The target is a family 2 glycosyl transferase from Lactobacillaceae.

Target sequence: MATSERPAITVVVTIFNLGNYLLDCLKSLHAQTLTNFEALLVDDHSTDGSDHVIDDWAANDARFTAIHLPSHSGVSVARNYGLDHASADLICFVDGDDTLEPTYLATFVDGMADHHVDLVTVGYRWGGWSRGAVAGLHGWQEISQDDMLAQATAHGTQIGGYTWNKVFRMSVISRLRLRFNTHLQLAEDLLFTADYVAGAKKFMFNPVALYDKVSRPNSTIHTATRSMRRIEMEVNDHIEQLRSND

Starting minibinder sequence: MIDLFEVMERIDRGGILDPLQENYTREDFEELAKVVRKMFKESPDLKEAFEEGFKELFKNYPDIDLN

Computed backbone of the complex, before any changes:
């Protein structure tokens, strides 16, 4: 790849047995108004034909690269593989069963155009449902580090601890030596986001809802709650330590 | 005053529902139920994904119908 052709942003898409949802995600990436991107389609050893879908997609659009993990290793391993293969300084993470508004990537690149901005966050919907922007707020807003950490741990905020509504800098990730924790069963995204925010300086938020989170039925959430509650508390305690040390 | 997205996040992430059950009144749950019924009617996919979690949230008010 020549340096004049470096993508403006790397999109890491994580994929495991996504059935019919995967194609909608890929179509929404293909339809982005920003065209200068690379998409790393990281298949976590799917068995339902998702692996075949991403191979076909990548064969027909050079912006997409199919990566197949040798075994089912979990979302953190897949995201870390994406970190290791990213070509751009800007990086974002997309779950392969979600969909994106056409200006998702363009808005990220625009918000990160000032090289002093370390993180941009956008709003999101759940299955088409949106809280909308706070009344009277629209466009770009600067959010303090403390407020970013507080809103990451608060439930239901548009900022949240999610990675998929944020764009990060690989230069910051590298400086912090930051990875997704491969041993967490939940809150891996919250931990990654909080550690990044604690080590960074300038954060921008645009409340426009550009990511549509699709929720699939998953009965395991309802039954494994005791150990998951402990993990959540430990991560939140960690984040409170970050806030008190700032 | 129970926030819909807070509940959905807690259900989706395997979070704790007890603070919502302990800190809010029947009136709060009735207001939330209005929003949930609208959401379930308009989005069958969200109903399928979240109905069990909302039923667990409303366990102390089983007479409140979410349909």
């Amino acid at each position: 790849m020549a340096t004049s052709e470096r993508p403006a942003i790397t999109v890491v898409v994580t994929i495991f047995n996504l059935g019919n949802y995967l194609l909608d995600c890929l179509k929404s990436l293909h339809a982005q108004t920003l065209t200068n991107f690379e998409a790393l389609l990281v298949d976590d050893h799917s068995t339902d034909g998702s692996d075949h879908v991403i191979d076909d997609w990548a064969a027909n659009d050079a912006r997409f690269t199919a990566i197949h993990l040798p075994s089912h290793s979990g979302v953190s391993v897949a995201r870390n593989y994406g970190l290791d293969h990213a070509s751009a300084d800007l990086i974002c993470f997309v779950d392969g069963d979600d969909t994106l508004e056409p200006t998702y990537l363009a808005t990220f690149v625009d918000g990160m155009a000032d090289h002093h901005v370390d993180l941009v966050t956008v709003g999101y919907r759940w299955g088409g449902w949106s809280r909308g922007a706070v009344a009277g707020l629209h466009g770009w807003q600067e959010i303090s580090q403390d407020d970013m950490l507080a809103q990451a741990t608060a439930h239901g905020t548009q900022i949240g601890g999610y990675t998929w509504n944020k764009v990060f800098r690989m230069s910051v990730i590298s400086r912090l030596r930051l990875r997704f924790n491969t041993h967490l069963q939940l809150a891996e995204d919250l931990l990654f986001t909080a550690d990044y925010v604690a080590g960074a300086k300038k954060f921008m938020f645009n409340p426009v809802a550009l990511y549509d989170k699709v929720s699939r039925p998953n009965s395991t959430i309802h039954t494994a709650t005791r150990s998951m509650r402990r993990i959540e508390m430990e991560v939140n305690d960690h984040i409170e330590q970050l806030r008190s040390n700032d | 005053m129970i926030d819909l997205f807070e509940v959905m996040e807690r259900i989706d992430r395997g979070g704790i529902l007890d603070p919502l059950q302990e800190n809010y009144t029947r009136e709060d749950f009735e207001e939330l139920a209005k929003v949930v019924r609208k959401m379930f009617k308009e989005s069958p996919d969200l109903k399928e994904a979240f109905e069990e979690g909302f039923k667990e949230l409303f366990k102390n008010y089983p007479d409140i119908d979410l349909n």

All structures and effects on binding described here are computed predictions, not measurements.

The first mutant puts aspartate in place of Glu9 in the binder's first helix, where glutamate lies against target His155 and Tyr162 and hydrogen bonds to Tyr162 and the Gly156 backbone. As a result of this replacement, predicted affinity increases. Asp9 hydrogen bonds to target His155 and Tyr162 and rests against Trp126 and Gly156. The shorter side chain probably fits the same charge more snugly among these rings. This mutant becomes the current lead.

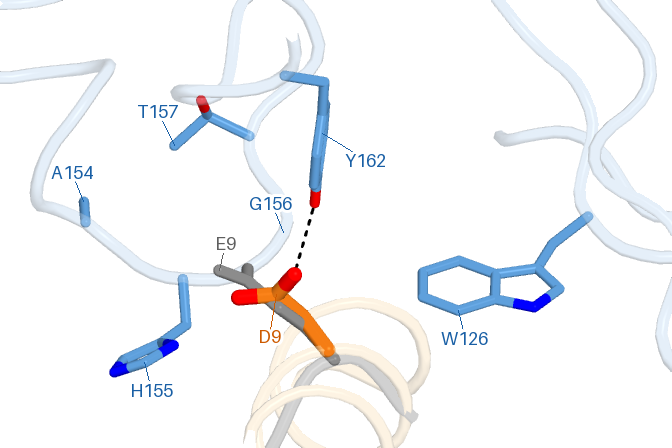
Aspartate (orange) in place of binder Glu9 (gray), with target residues in blue, including Trp126, His155, Gly156 and Tyr162. Each close-up shows one of several predicted models, with close polar atoms joined by dashes; only those that persist from model to model count as bonds in the text.

Glutamate in place of Met8 alters a first-helix residue that leans on target Trp126. The modelled interaction between the target and this mutant suffers badly, and the current lead keeps Met8. No reliable binding arrangement emerges, plausibly because a carboxylate is costly to strip of water against an indole ring.

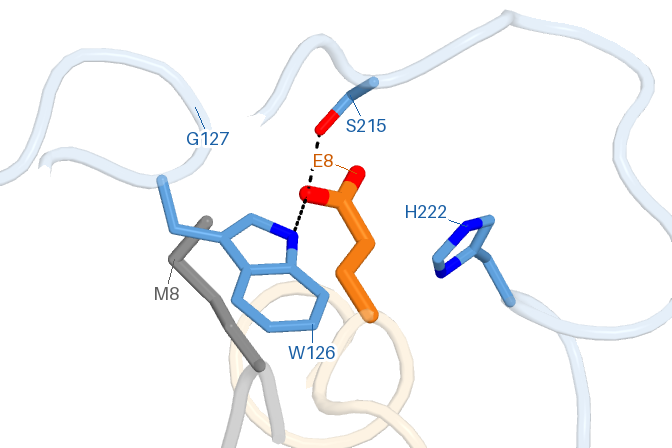
Glutamate in place of binder Met8, with target Trp126, Gly127, Ser215 and His222.

In the binder's fourth helix, leucine goes in place of Glu56, which only grazes target Thr223. Basically, the replacement leaves predicted binding where it is, and it is not kept. Leu56 finds no lasting partner on the target, so the position seems too peripheral to matter much.

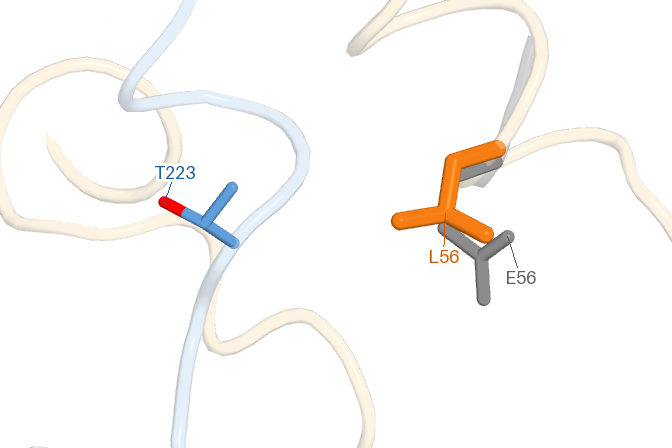
Leucine in place of binder Glu56, with target Thr223.

The next mutant has leucine in place of both Asp9 and Arg10. Binder Asp9 hydrogen bonds to target His155 and Tyr162, and Arg10 rests on the same histidine. Should the binder carry both leucines, its affinity is expected to fall steeply, so the current lead stands. The model cannot place this mutant with confidence. Losing the aspartate's hydrogen bonds is a likely cause, though either replacement could be responsible.

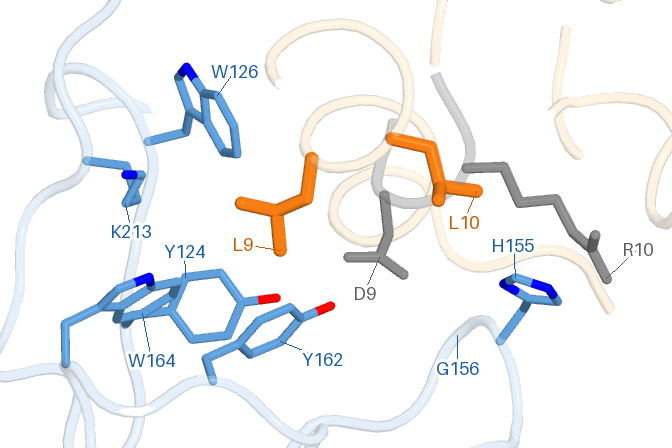
Leucines in place of binder Asp9 and Arg10, with target Trp126, His155, Gly156 and Tyr162.

Threonine in place of Glu52 changes a fourth-helix residue that brushes target Thr220 and Ile221. Introduce it and what you get is no real shift in computed binding, and the current lead stays. Thr52 retains only a faint contact with target Ile221, suggesting that neither side chain contributes much.

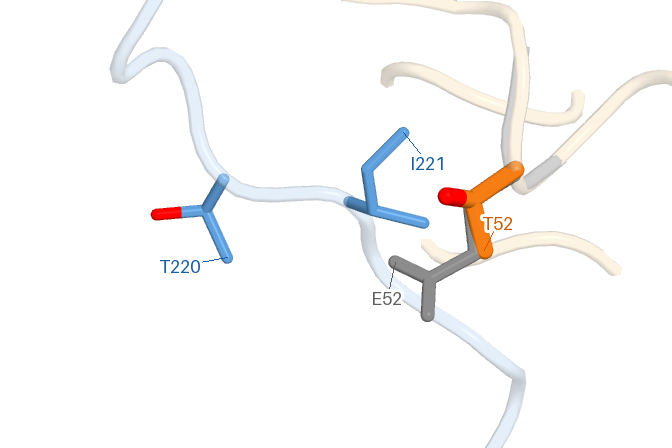
Threonine in place of binder Glu52, with target Thr220 and Ile221.

One turn earlier in that helix, lysine goes in place of Glu48, which lies on target Pro217. Given this replacement, the model expects essentially unaltered binding, and Glu48 is retained. Lys48 only skims the proline. Since proline offers no charge to pair with, it is reasonable that a charge reversal passes almost unnoticed.

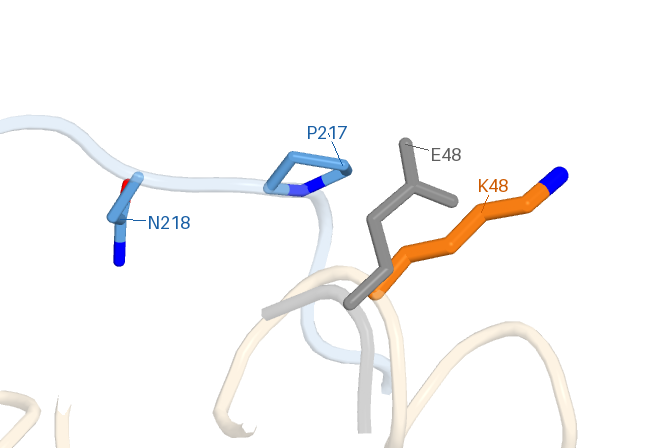
Lysine in place of binder Glu48, with target Pro217 and Asn218.

In the loop after the binder's first helix, phenylalanine goes in place of Ile16, which contacts target Ala224, Arg229 and Glu232. With this replacement, predicted affinity holds, and the current lead is unchanged. Phe16 rests on target Arg229 alone. The ring may make up for the lost contacts, or side-chain packing here may simply count for little.

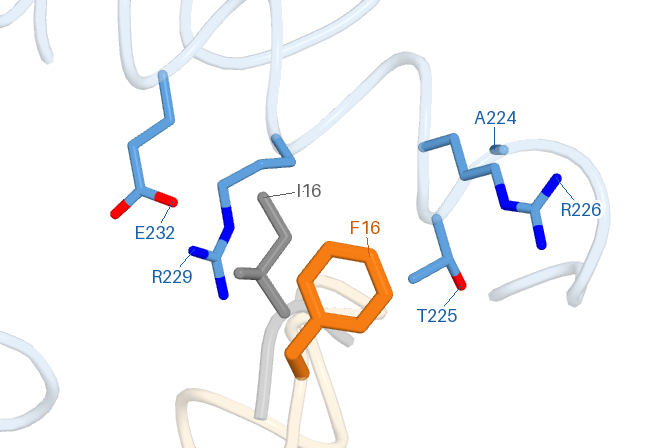
Phenylalanine in place of binder Ile16, with target Ala224, Arg229 and Glu232.

Another mutant combines aspartate in place of Phe5 with lysine in place of Ala49. In the first helix, Phe5 nestles among target Tyr124, Trp126, Ser130, Arg131 and Gly156, while Ala49, in the fourth, meets target Ser215. The predicted interaction between the target and this mutant suffers, and neither replacement is kept. Asp5 forms a salt bridge with target Arg131 but loses Tyr124, Trp126 and Ser130. Lys49 hydrogen bonds to target Ser215 and reaches Pro217, and binder Arg13 settles against target Tyr162. These additions probably fail to repay the lost aromatic packing, although the two replacements are not tested apart.

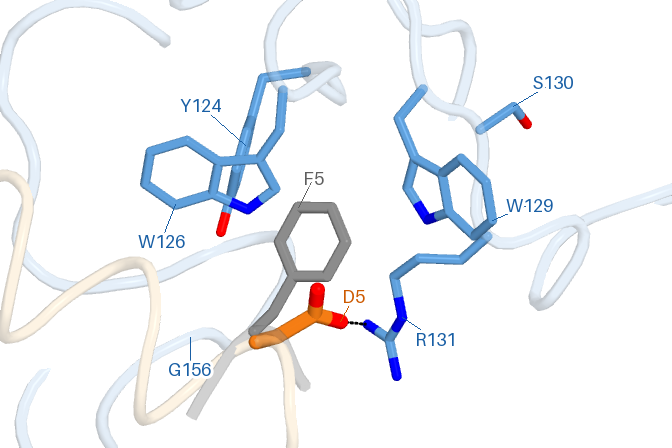
Aspartate in place of binder Phe5, with target Tyr124, Trp126, Trp129 and Arg131.

Tryptophan in place of Asp12 comes paired with isoleucine in place of Gly14. The first-helix aspartate lies on target Trp126 and forms a salt bridge with Lys213, while the loop glycine just reaches target His222 and Ala224. Basically, the pair pushes predicted binding sharply downward, and it is set aside. There is no trustworthy complex to inspect. The missing salt bridge, the added bulk or a less flexible loop could each be to blame.

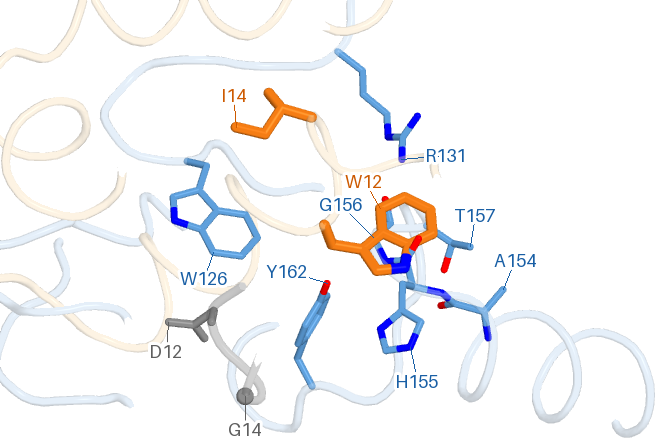
Tryptophan in place of binder Asp12 and isoleucine in place of Gly14, overlaid on the earlier design's pose, with target Trp126, Arg131, His155 and Tyr162.

Near the start of the first helix, tyrosine goes in place of Leu4, which sits against target Trp129. Should the binder carry this tyrosine, its modelled affinity will fall, so Leu4 stays. Tyr4 still meets the tryptophan, and binder Val35 now does too, but binder Met39 and Leu46 lose their hold on it. The larger ring appears to disturb the nonpolar cradle around target Trp129.

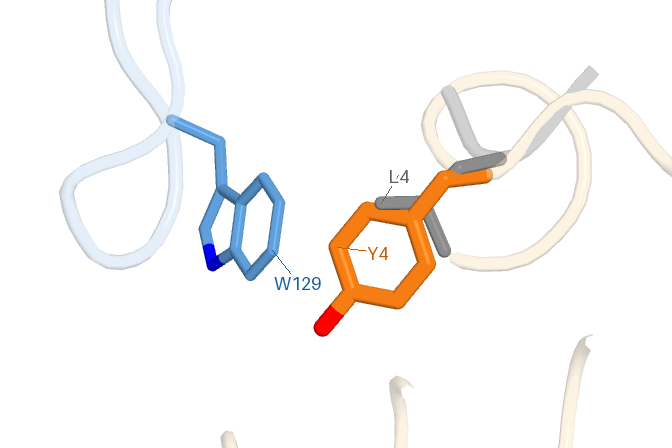
Tyrosine in place of binder Leu4, with target Trp129.

Asparagine in place of Glu6 and leucine in place of Arg10 change two first-helix residues that both lean on target His155. Introduce them and what you get is a large decline in predicted binding, leaving the current lead as it is. The binder's placement becomes uncertain, perhaps because the histidine prefers long, charged neighbors. Both mutants containing Leu10 fare very poorly, but neither isolates it.

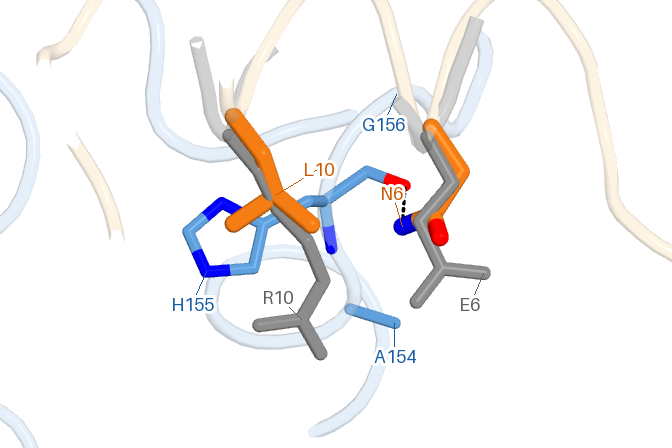
Asparagine in place of binder Glu6 and leucine in place of Arg10, with target Ala154, His155 and Gly156.

The next mutant has serine in place of Asp3 and glutamine in place of Glu6. Asp3, just ahead of the first helix, forms a salt bridge with target Arg131, and Glu6 contacts target His155. Given these replacements, the model expects greatly diminished binding, and both are dropped. It finds no convincing way to seat the binder. Each replacement removes a negative charge, so weaker attraction to this patch is a plausible reason.

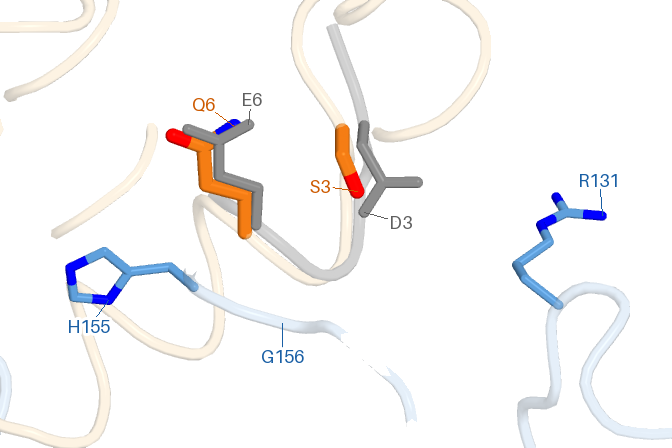
Serine in place of binder Asp3 and glutamine in place of Glu6, with target Arg131, His155 and Gly156.

Phenylalanine in place of Gly15 is tried together with tyrosine in place of Ala49. The loop glycine lightly brushes target His222, Thr223 and Ala224, and the alanine rests on target Ser215. As a result of the two replacements, predicted affinity increases, and this mutant becomes the current lead. Phe15 lies against target His155, Leu186, Ala187 and Glu232, while Tyr49 spans target Ser215, Ser219 and Ile221. Binder Arg13 gains contact with target Tyr162 and Leu190, and binder Ile16 gains a backbone hydrogen bond with target Glu232. Both rings probably bury previously unused surface, and their shares of the gain cannot be separated here.

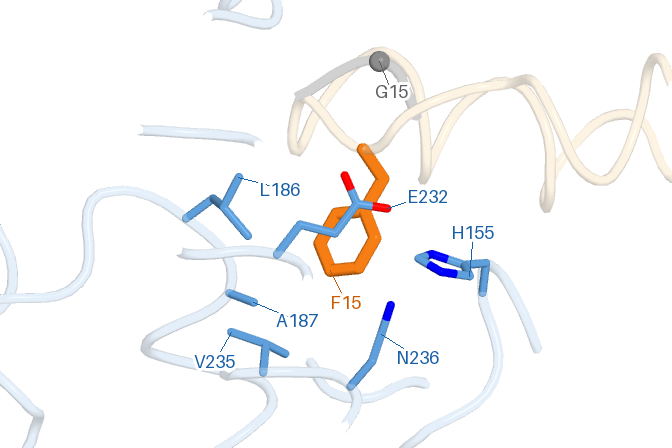
Phenylalanine in place of binder Gly15, with the old binder overlaid on the new pose, beside target His155, Leu186, Ala187 and Glu232.

Glutamate in place of Asp9 and glycine in place of Phe15 restore two starting residues. Asp9 hydrogen bonds to target His155 and Tyr162, and Phe15 covers the patch around target Leu186. The computed interaction between the target and this mutant suffers heavily, so the current lead stands. Glu9 trades the hydrogen bond to target His155 for one to the Gly156 backbone, and Gly15 makes no stable contact. Binder Arg13 and Ile16 lose their recent gains, although binder Gly14 picks up a backbone hydrogen bond with target Arg229. Tyr49 is still present, so it apparently cannot sustain the improvement by itself.

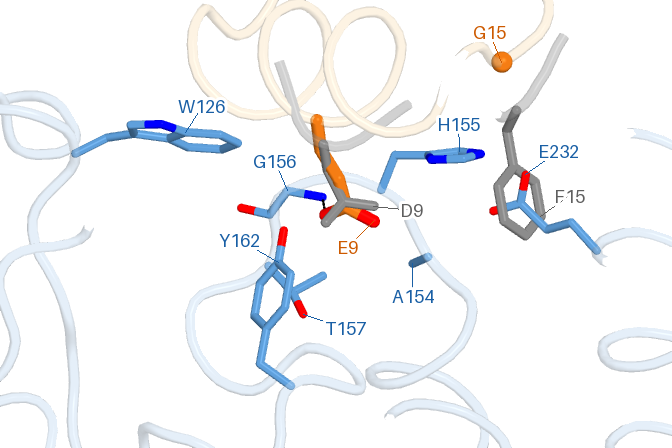
Glutamate in place of binder Asp9 and glycine in place of Phe15, with target Trp126, His155, Tyr162 and Glu232.

Asparagine in place of Asp3 accompanies lysine in place of Arg13. Asp3 pairs with target Arg131, while Arg13, at the end of the first helix, forms a salt bridge with target Asp189 and lies along Tyr162 and Leu190. Basically, these replacements push expected binding far downward, and neither is kept. The model settles on no dependable complex. Asparagine cannot form the salt bridge, and lysine lacks arginine's broad, flat tip, so either loss may matter.

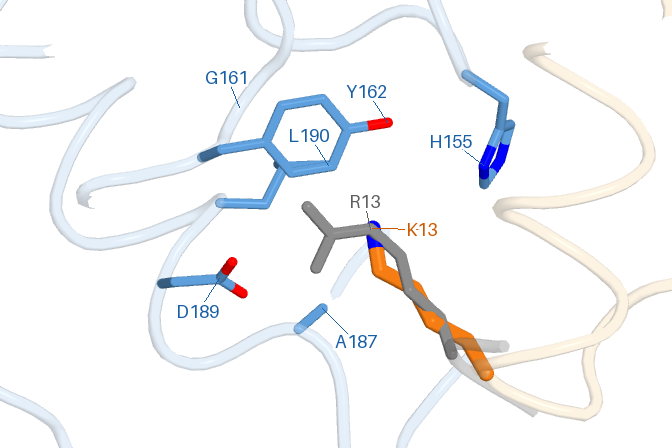
Lysine in place of binder Arg13, overlaid on the earlier design's pose, with target Gly161, Tyr162, Asp189 and Leu190.

Serine in place of Ile16 is combined with isoleucine in place of Val35. Ile16 rests on target Arg229 and has a backbone hydrogen bond with Glu232, while Val35, in the third helix, scarcely reaches target Trp129. Should the binder carry both replacements, its affinity is predicted to rise, making this the current lead. Ser16 keeps the backbone bond but gives up the packing on target Arg229, and Ile35 remains marginal. The contacts do not explain the gain or show which replacement supplies it.

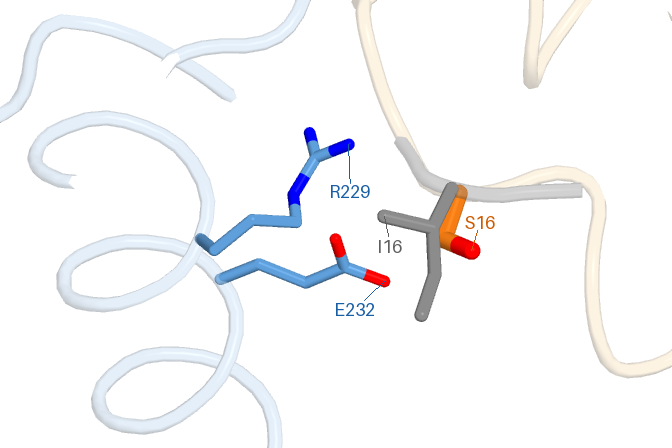
Serine in place of binder Ile16, with target Arg229 and Glu232.

Arginine in place of Met8 revisits the first-helix contact with target Trp126. Introduce it and what you get is a decline in modelled binding, so Met8 stays. Arg8 still lies on the tryptophan and adds a hydrogen bond to target Tyr162. Binder Leu4, Met39 and Leu46 also come into contact with target Trp126, but binder Asp9 and Asp12 lose it, and the Asp12 salt bridge to target Lys213 breaks. Taken with the glutamate mutant, this suggests that the site prefers an uncharged side chain.

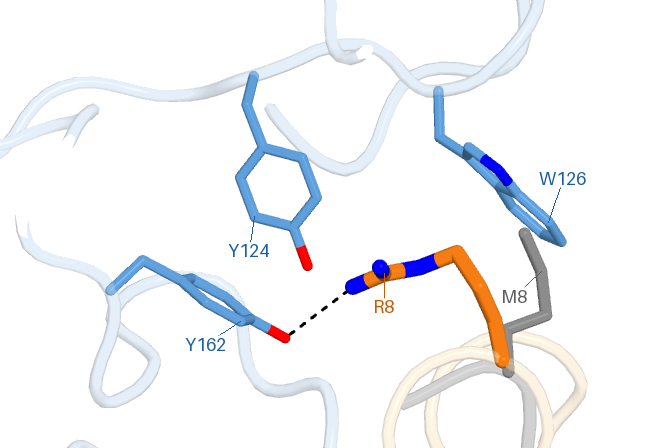
Arginine in place of binder Met8, with target Tyr124, Trp126 and Tyr162.

The best design overall carries aspartate in place of Glu9, phenylalanine in place of Gly15, serine in place of Ile16, isoleucine in place of Val35 and tyrosine in place of Ala49. It is predicted to bind far better than the starting design, and its interface is modelled with confidence.

Final sequence: MIDLFEVMDRIDRGFSLDPLQENYTREDFEELAKIVRKMFKESPDLKEYFEEGFKELFKNYPDIDLN

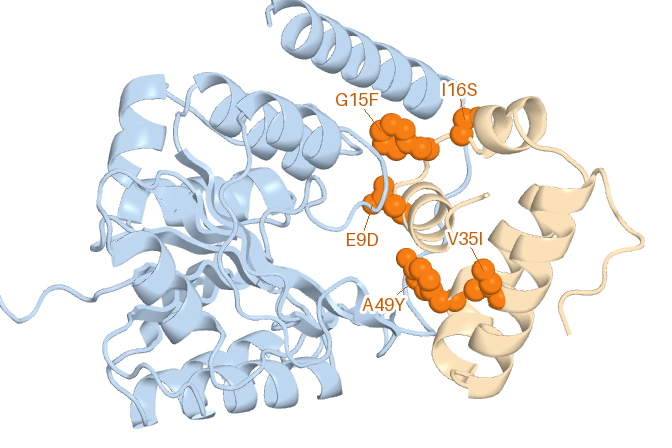
The final complex, with the target in pale blue, the binder in pale orange and the side chains that differ from the start as orange spheres.

The predictions favor a binder whose first helix brings nonpolar side chains to the target's aromatic strands. Binder Phe5 lies among target Tyr124, Trp126 and Trp129, binder Met8 covers Trp126, and binder Leu4 shares Trp129 with Lys38 and Met39 of the third helix. Alongside these, the predictions favor a short acid at binder position 9 to hydrogen bond with target His155 and Tyr162, with binder Glu6 and Arg10 flanking the histidine. They also favor keeping the salt bridges from binder Asp3, Asp12 and Arg13 to target Arg131, Lys213 and Asp189, respectively. The evidence for those bridges and flanking residues comes from double replacements.

Beyond that helix, the predictions favor aromatic rings at binder positions 15 and 49, facing target Leu186 and Ser215 respectively, and binder Ser16 together with Ile35, each gain seen only as a pair. Binder positions 48, 52 and 56 appear indifferent to the replacements tried. The changes to avoid are a charge at binder position 8, a bulky ring at position 4 and, less certainly, loss of the ring at position 5 or of the charged side chains that line the first helix's side of the interface.